Q: The target is a DUF3127 domain-containing protein from Pseudomonadota: MAVLEGNVAFVNLDEHEVYQGQSTGKYSLVLSLESADADKLAEQGVKLREYEGTKQRKFASKYDVPLFDAEGMDFNGRLTRGSKVRIAYQEGQEHPVHGVSTYLNKVKVLELAEAADGGGDF

The starting nanobody, numbered sequentially along its chain, is: QVQLQESGGGLVQAGGSLRLSCKASGIEFIDALPTWYRQAPGKERELVALINRGGGTFTVDSVKGRFTISRDNVQNTVYLEMNNLKPEDTAVYYCNAWSGSERRQYWGQGTQVTVSS

In silico complex, binder last:
């Protein structure tokens, strides 16, 4: 399975993800998934986490990830939590502890959610 | 100025082979996530294959094992080798590249592939 839809739980596609104050060197997108899609990933050896009753998976890339709008045109906004997306991704080698890796190639923004933070200033 | 030029399309009998090329100017494919898409009559444009900066490739399940994407960084050209072609592969094939600095994609004009039964 190389194409998947889900809702954005966390997004670090403009800059690398930061963990404990340090860049991970990777862009990332965490999706909340419908049960059917989560089950398909699990059957392929991809490990999922549950958060507040939903199954989630992180997709990551060392490289910039192109984003497109629902019509396939360039996406010029900021992808927000809650947005519905379709992604193209690749499965990698299975790690003994972490399972099958999931690498993010492209993101199509199907429905952009209204940002709860409103893009507030400092 | 970015330009993408596809070539290599045509009419072929089922079971035959074609090699598509996409030559770029104004953008370097190694940095641009070159991607082949196709659009059959009455259908949405669909992703077919891509090659990432590290040389990792992706092909959709419907063409896996039959189509191979490759990149020549010296000639700044991306290829799609298409083998064992089927009538359902009939489509216009498009080359796509993406500029991270501009946050913008670029398209070629497309090349027609027609597979007769």
């Amino acid at each position: 399975m190389a194409v998947l839809e889900g809702n954005v739980a966390f997004v670090n596609l403009d800059e690398h993800e930061v963990y404990q104050g340090q860049s991970t060197g990777k862009y990332s997108l965490v999706l909340s998934l419908e049960s059917a899609d989560a089950d398909k990933l699990a059957e392929q050896g991809v490990k999922l986490r549950e958060y507040e009753g939903t199954k989630q998976r992180k997709f990551a890339s060392k490289y910039d990830v192109p984003l497109f709008d629902a019509e396939g045109m360039d996406f010029n906004g900021r992808l927000t939590r809650g947005s519905k997306v379709r992604i193209a991704y690749q499965e990698g080698q299975e790690h003994p502890v972490h399972g099958v890796s999931t690498y993010l190639n492209k993101v199509k923004v199907l429905e952009l959610a209204e940002a709860a933070d409103g893009g507030g200033d400092f | 100025q970015v330009q993408l030029q596809e070539s290599g399309g045509g009419l072929v009998q089922a079971g035959g082979s074609l090699r598509l090329s996409c030559k770029a100017s104004g953008i370097e494919f190694i940095d641009a996530l070159p991607t082949w898409y196709r659009q059959a009559p009455g259908k949405e444009r669909e992703l077919v294959a891509l090659i990432n900066r590290g040389g990792g490739t992706f092909t959709v399940d419907s063409v896996k094992g039959r189509f191979t994407i490759s990149r020549d960084n010296v000639q700044n050209t991306v290829y799609l080798e298409m083998n064992n072609l089927k009538p359902e592969d009939t489509a216009v094939y498009y080359c796509n590249a993406w500029s991270g600095s501009e946050r913008r994609q670029y398209w070629g004009q497309g090349t027609q592939v027609t597979v007769s039964s």

A: Every structure and binding outcome here comes from computer prediction, not from measurement.

Q: The first round is Q105Y, in the binder's CDR3. If that were the only difference from the starting template, would predicted binding remain the same?

A: The starting design has no reliable pose, so Q105 has no known partners. With tyrosine, predicted binding decreases. This variant cannot be placed reliably either, so contacts offer no explanation.

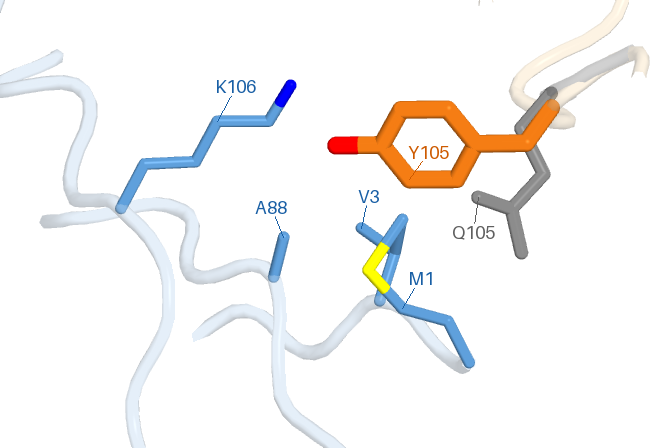
Q105Y, with the old binder overlaid on the new pose, shows the old side chain in gray, the new in orange, and target M1, V3, A88 and K106 in blue. In every panel, a dashed line is a polar contact in that particular model; some don't hold up in repeat predictions, and the text doesn't count them.

Q: G56P changes a CDR2 glycine whose contacts are likewise unknown. Can this variant out-bind the template in the predictions?

A: Yes, it can, and it becomes the template. P56 makes no consistent contact with the target, so the benefit may be indirect. Proline restricts a backbone that glycine leaves flexible, and could hold the loop in a useful shape.

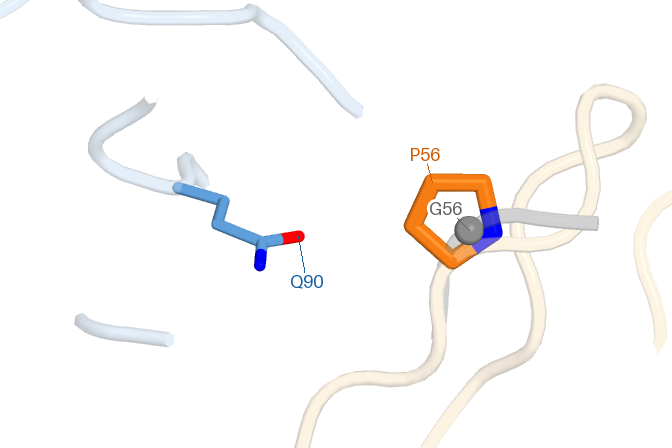
G56P is shown with target Q90.

Q: N96, at the base of CDR3, only grazes target K106. If N96M went into the binder, would the modelled complex be more or less stable?

A: Much less stable, and no dependable pose remains. Methionine is longer and lacks asparagine's amide, so it may be a poor neighbor for the charged tip of a lysine.

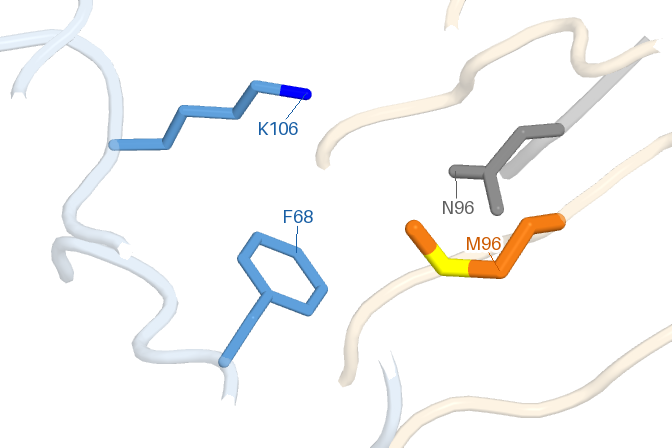
N96M is shown with target F68 and K106.

Q: F58 in CDR2 rests against target M1, Q90 and N105. With F58T as the only change, would predicted binding stay the same?

A: No, it would increase, and the mutation joins G56P in the template. T58 still meets target M1 and Q90, though no longer N105. A small polar side chain may sit more comfortably beside those amides than a bulky ring does.

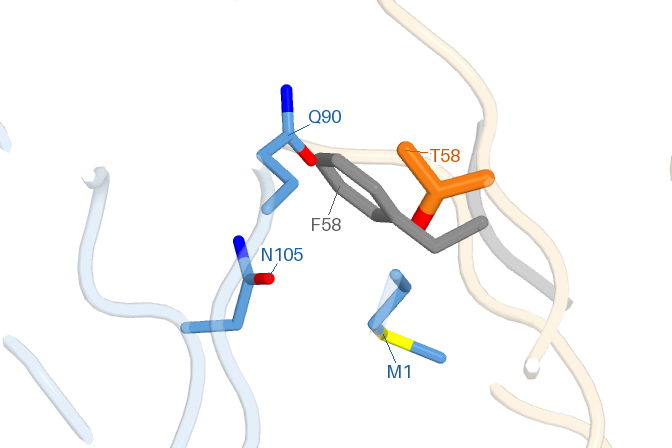
F58T is shown with target M1, Q90 and N105.

Q: R53 in CDR2 lies against target Y63, forms a salt bridge with D64 and hydrogen-bonds to its backbone. Is R53L predicted to out-bind the template?

A: No, it falls far short, and its placement becomes uncertain. Leucine could offer a tyrosine some hydrophobic contact, but it has neither the charge nor the hydrogen-bond donors that probably anchor this loop to target D64.

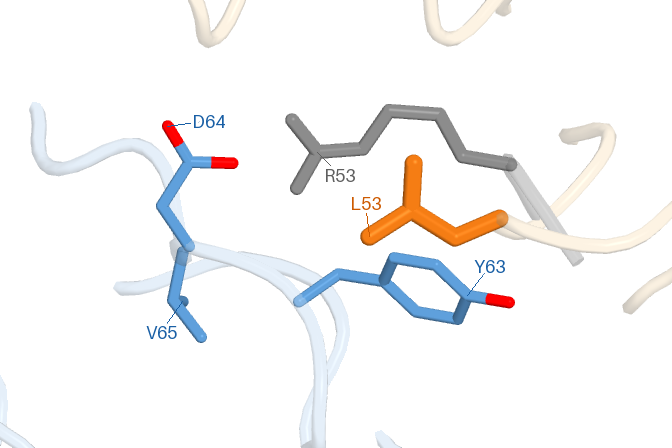
R53L, overlaid on the earlier pose, is shown with target Y63, D64 and V65.

Q: R104 in CDR3 leans on target D74. Would R104I make the modelled complex more or less stable?

A: Much less stable, with no trustworthy pose. Although the arginine forms no salt bridge in the template, its positive charge may still complement the aspartate, which a branched hydrocarbon cannot do.

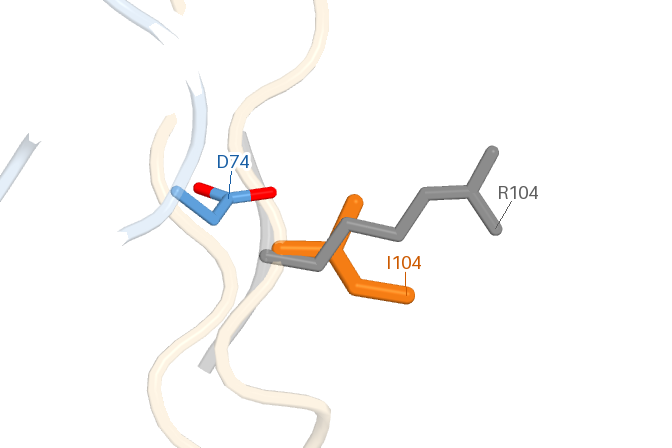
R104I, overlaid on the earlier pose, is shown with target D74.

Q: Binder Q105 now touches target F68 and D74. Its side chain hydrogen-bonds to the backbone of G72, and its own backbone bonds to D74. Would Q105I leave predicted binding unchanged?

A: No, it would decrease sharply, and the model no longer settles on a pose. Isoleucine cannot make the side-chain hydrogen bond, and branching so near the backbone may disturb the other one.

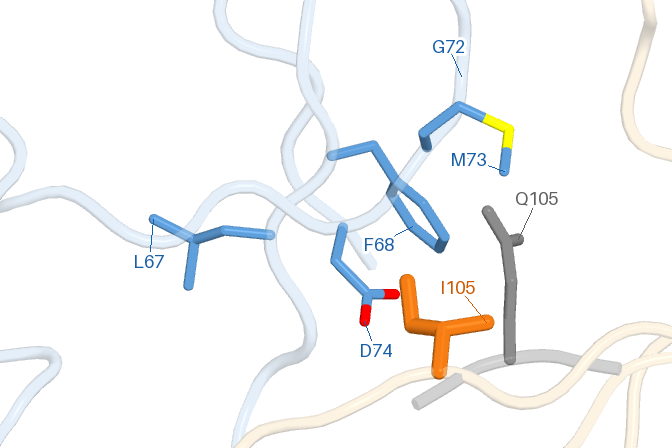
Q105I is shown with target L67, F68, G72, M73 and D74.

Q: L33 in CDR1 nestles against target P66 and K106. Can the L33F variant beat the template's predicted binding?

A: No, it falls well short and has no reliable pose. Phenylalanine is also hydrophobic, so shape is the likelier problem: a broad, rigid ring may not fit where leucine does.

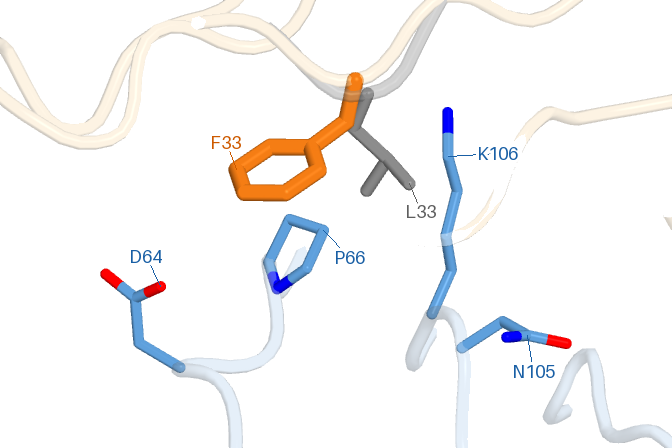
L33F, overlaid on the earlier pose, is shown with target D64, P66, N105 and K106.

Q: Q105M replaces the binder glutamine that meets target F68, G72 and D74. Would the modelled complex be more or less stable?

A: Much less stable, with its arrangement left uncertain. Methionine is unbranched and about as long as glutamine, which suggests that the missing amide matters and that hydrophobic contact with target F68 is not enough.

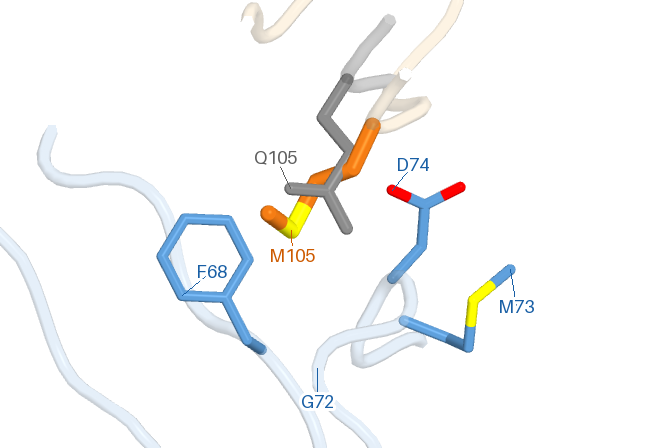
Q105M is shown with target F68, G72, M73 and D74.

Q: Q105N shortens that same glutamine by one carbon. Would predicted binding remain the same?

A: No, it would increase, and N105 enters the template. It keeps the contact with target F68 and the backbone bond to D74, while its side chain now hydrogen-bonds to D74 instead of G72. The shorter amide seems well placed to engage the aspartate.

Changes elsewhere may contribute too. Binder E44 gains a salt bridge with target K108, and binder W98 leaves target F68 and gains a hydrogen bond to D64.

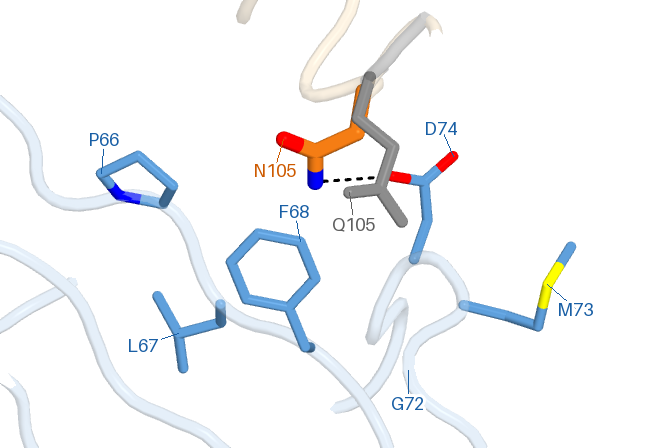
Q105N is shown with target P66, L67, F68, G72, M73 and D74.

Q: In this template, binder N96 hydrogen-bonds to target K106. Is the N96F variant expected to bind more tightly?

A: No, it falls far behind, and no convincing pose emerges. Phenylalanine removes the oxygen that accepts the lysine's hydrogen bond, and probably crowds the site as well.

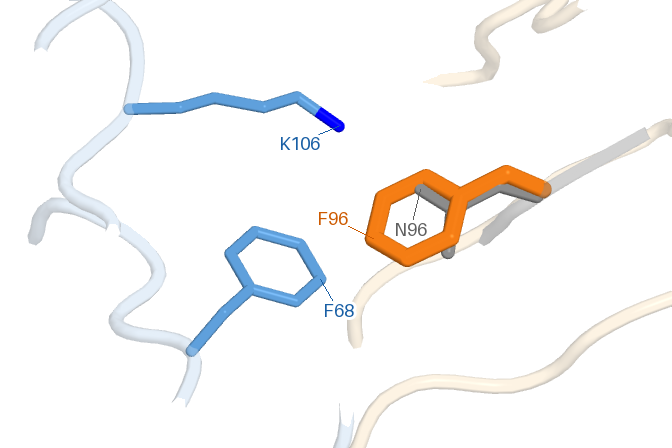
N96F, overlaid on the earlier pose, is shown with target F68 and K106.

Q: Binder N105 touches target F68 and holds D74 through both backbone and side chain. If N105R went in, would the modelled complex be more or less stable?

A: Much less stable, without a dependable pose. Arginine could in principle pair with an aspartate, but it may be too long to do so from here. Together with the earlier substitutions, this suggests that the position favors a compact amide.

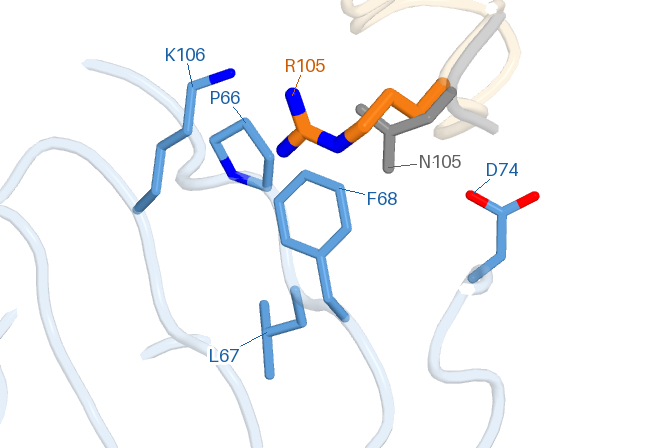
N105R, overlaid on the earlier pose, is shown with target P66, L67, F68, D74 and K106.

Q: Binder L33 now rests on target P66 alone. If L33I were the only difference, would predicted binding remain the same?

A: No, it would drop steeply, even though I33 still touches P66. Elsewhere, binder N52 loses its hydrogen bonds to target Q90 and N105, and binder L50 shifts from target N105 to K106. Binder R104 gains a salt bridge with target D74, and binder W107 a hydrogen bond to the backbone of target G72.

Moving the branch point may nudge the whole interface, at a cost to CDR2 that the new bonds do not repay. As with phenylalanine, being hydrophobic does not appear to be enough.

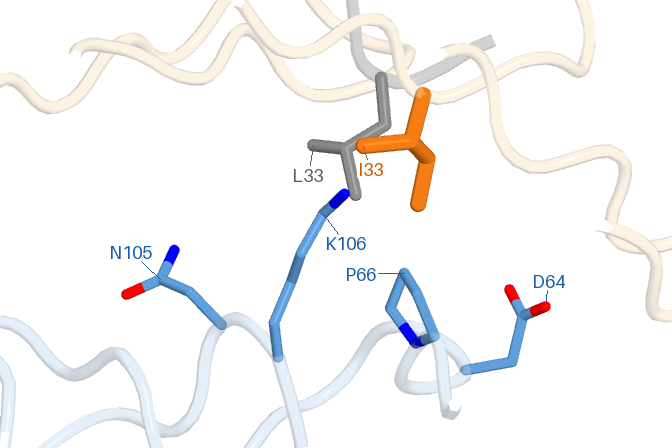
L33I is shown with target D64, P66, N105 and K106.

Q: W98 in CDR3 lies against target P66 and hydrogen-bonds to D64. Can W98Y out-bind the template in the predictions?

A: Yes, it can, and the mutation is kept. Y98 retains the contact with target P66 but loses the bond to D64, while framework residue R45 of the binder gains a hydrogen bond to the backbone of target G72. The smaller ring may let the binder settle better, though the contacts do not establish why.

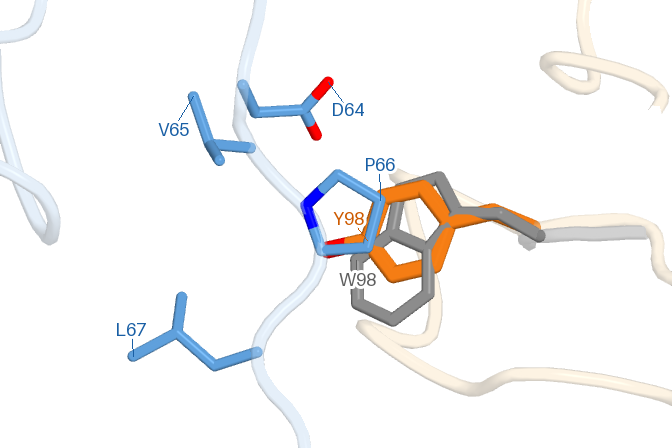
W98Y is shown with target D64, V65, P66 and L67.

Q: Binder N96 still hydrogen-bonds to target K106. Would N96L make the modelled complex more or less stable?

A: Much less stable, and the binder cannot be placed with confidence. Leucine is close to asparagine in size and branching, so this points to the loss of polarity more than to bulk.

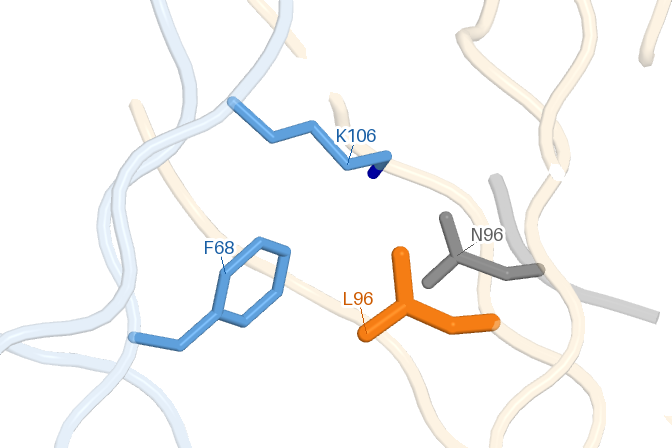
N96L is shown with target F68 and K106.

Q: N96Y swaps that same partner of target K106 for tyrosine. Would predicted binding stay the same?

A: No, it would decrease greatly, again with no reliable pose. Tyrosine can hydrogen-bond, but its hydroxyl sits at the far end of a large ring. All the substitutions here fit a need for a polar group on a short side chain.

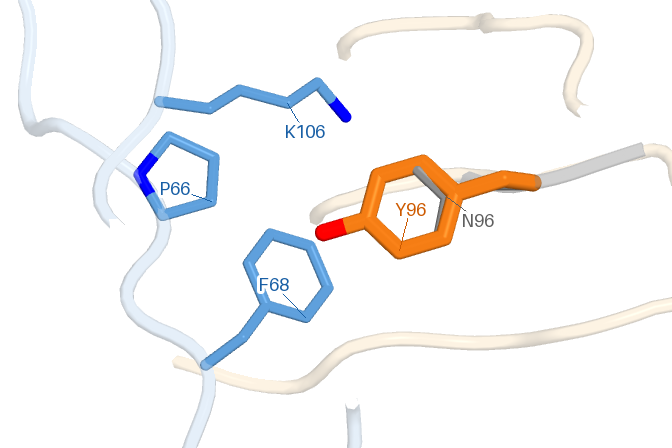
N96Y, overlaid on the earlier pose, is shown with target P66, F68 and K106.

Q: R103 in CDR3 forms a salt bridge with target D14. Is the R103S variant predicted to out-bind the template?

A: No, it falls far short, and its pose is unresolved. Serine is polar but short and uncharged, so the likely cost is that salt bridge.

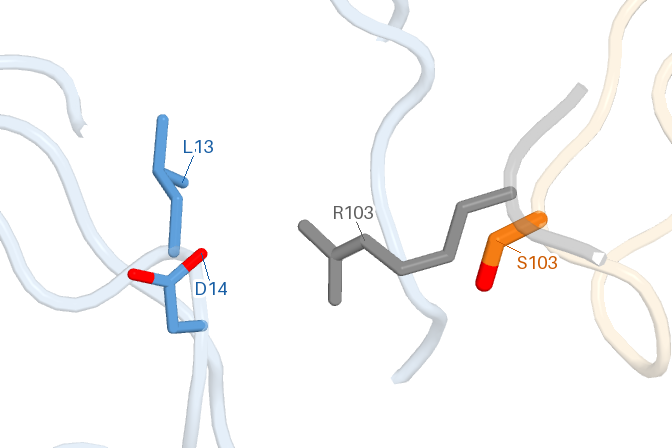
R103S, overlaid on the earlier pose, is shown with target L13 and D14.

Q: Which design comes out best overall?

A: The one carrying G56P, F58T, W98Y and Q105N. It is predicted to bind far better than the start, though confidence in its interface is only moderate. Its sequence is: QVQLQESGGGLVQAGGSLRLSCKASGIEFIDALPTWYRQAPGKERELVALINRGGPTTTVDSVKGRFTISRDNVQNTVYLEMNNLKPEDTAVYYCNAYSGSERRNYWGQGTQVTVSS

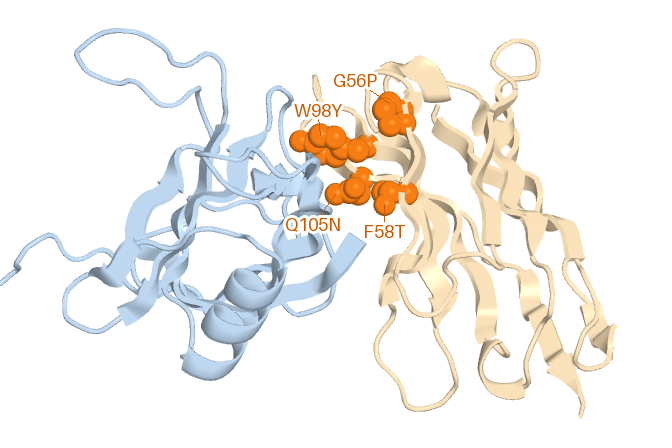
The whole final complex shows the target in pale blue, the binder in pale orange and the changed side chains as orange spheres.

Q: What does this target want from a binder?

A: The predictions favor well-placed polar partners around a few closely fitted hydrophobic contacts. Target K106, on a strand, takes hydrogen bonds from binder T35, Y37 and N96, with the short amide preferred at 96. The target's loop aspartates each have a partner: D64 pairs with binder R53, D14 with R103, and D74 with N105. Arginine is also favored over isoleucine at binder position 104.

Target P66 is best met by leucine at 33 and tyrosine at 98, while target F68 is covered by binder N105 and W107. In CDR2, the predictions favor proline at 56 and the small threonine at 58, beside target M1.

Other modelled contacts are untested by mutation. Binder L47, L50 and T59 meet target M1, binder N52 bonds to target Q90 and N105, binder E44 pairs with target R86 and K108, and binder R45 bonds to the backbone of target G72.

The predictions argue against removing the charge at binder positions 53, 103 or 104, putting hydrophobic or larger side chains at 96 or 105, and reshaping the leucine at 33.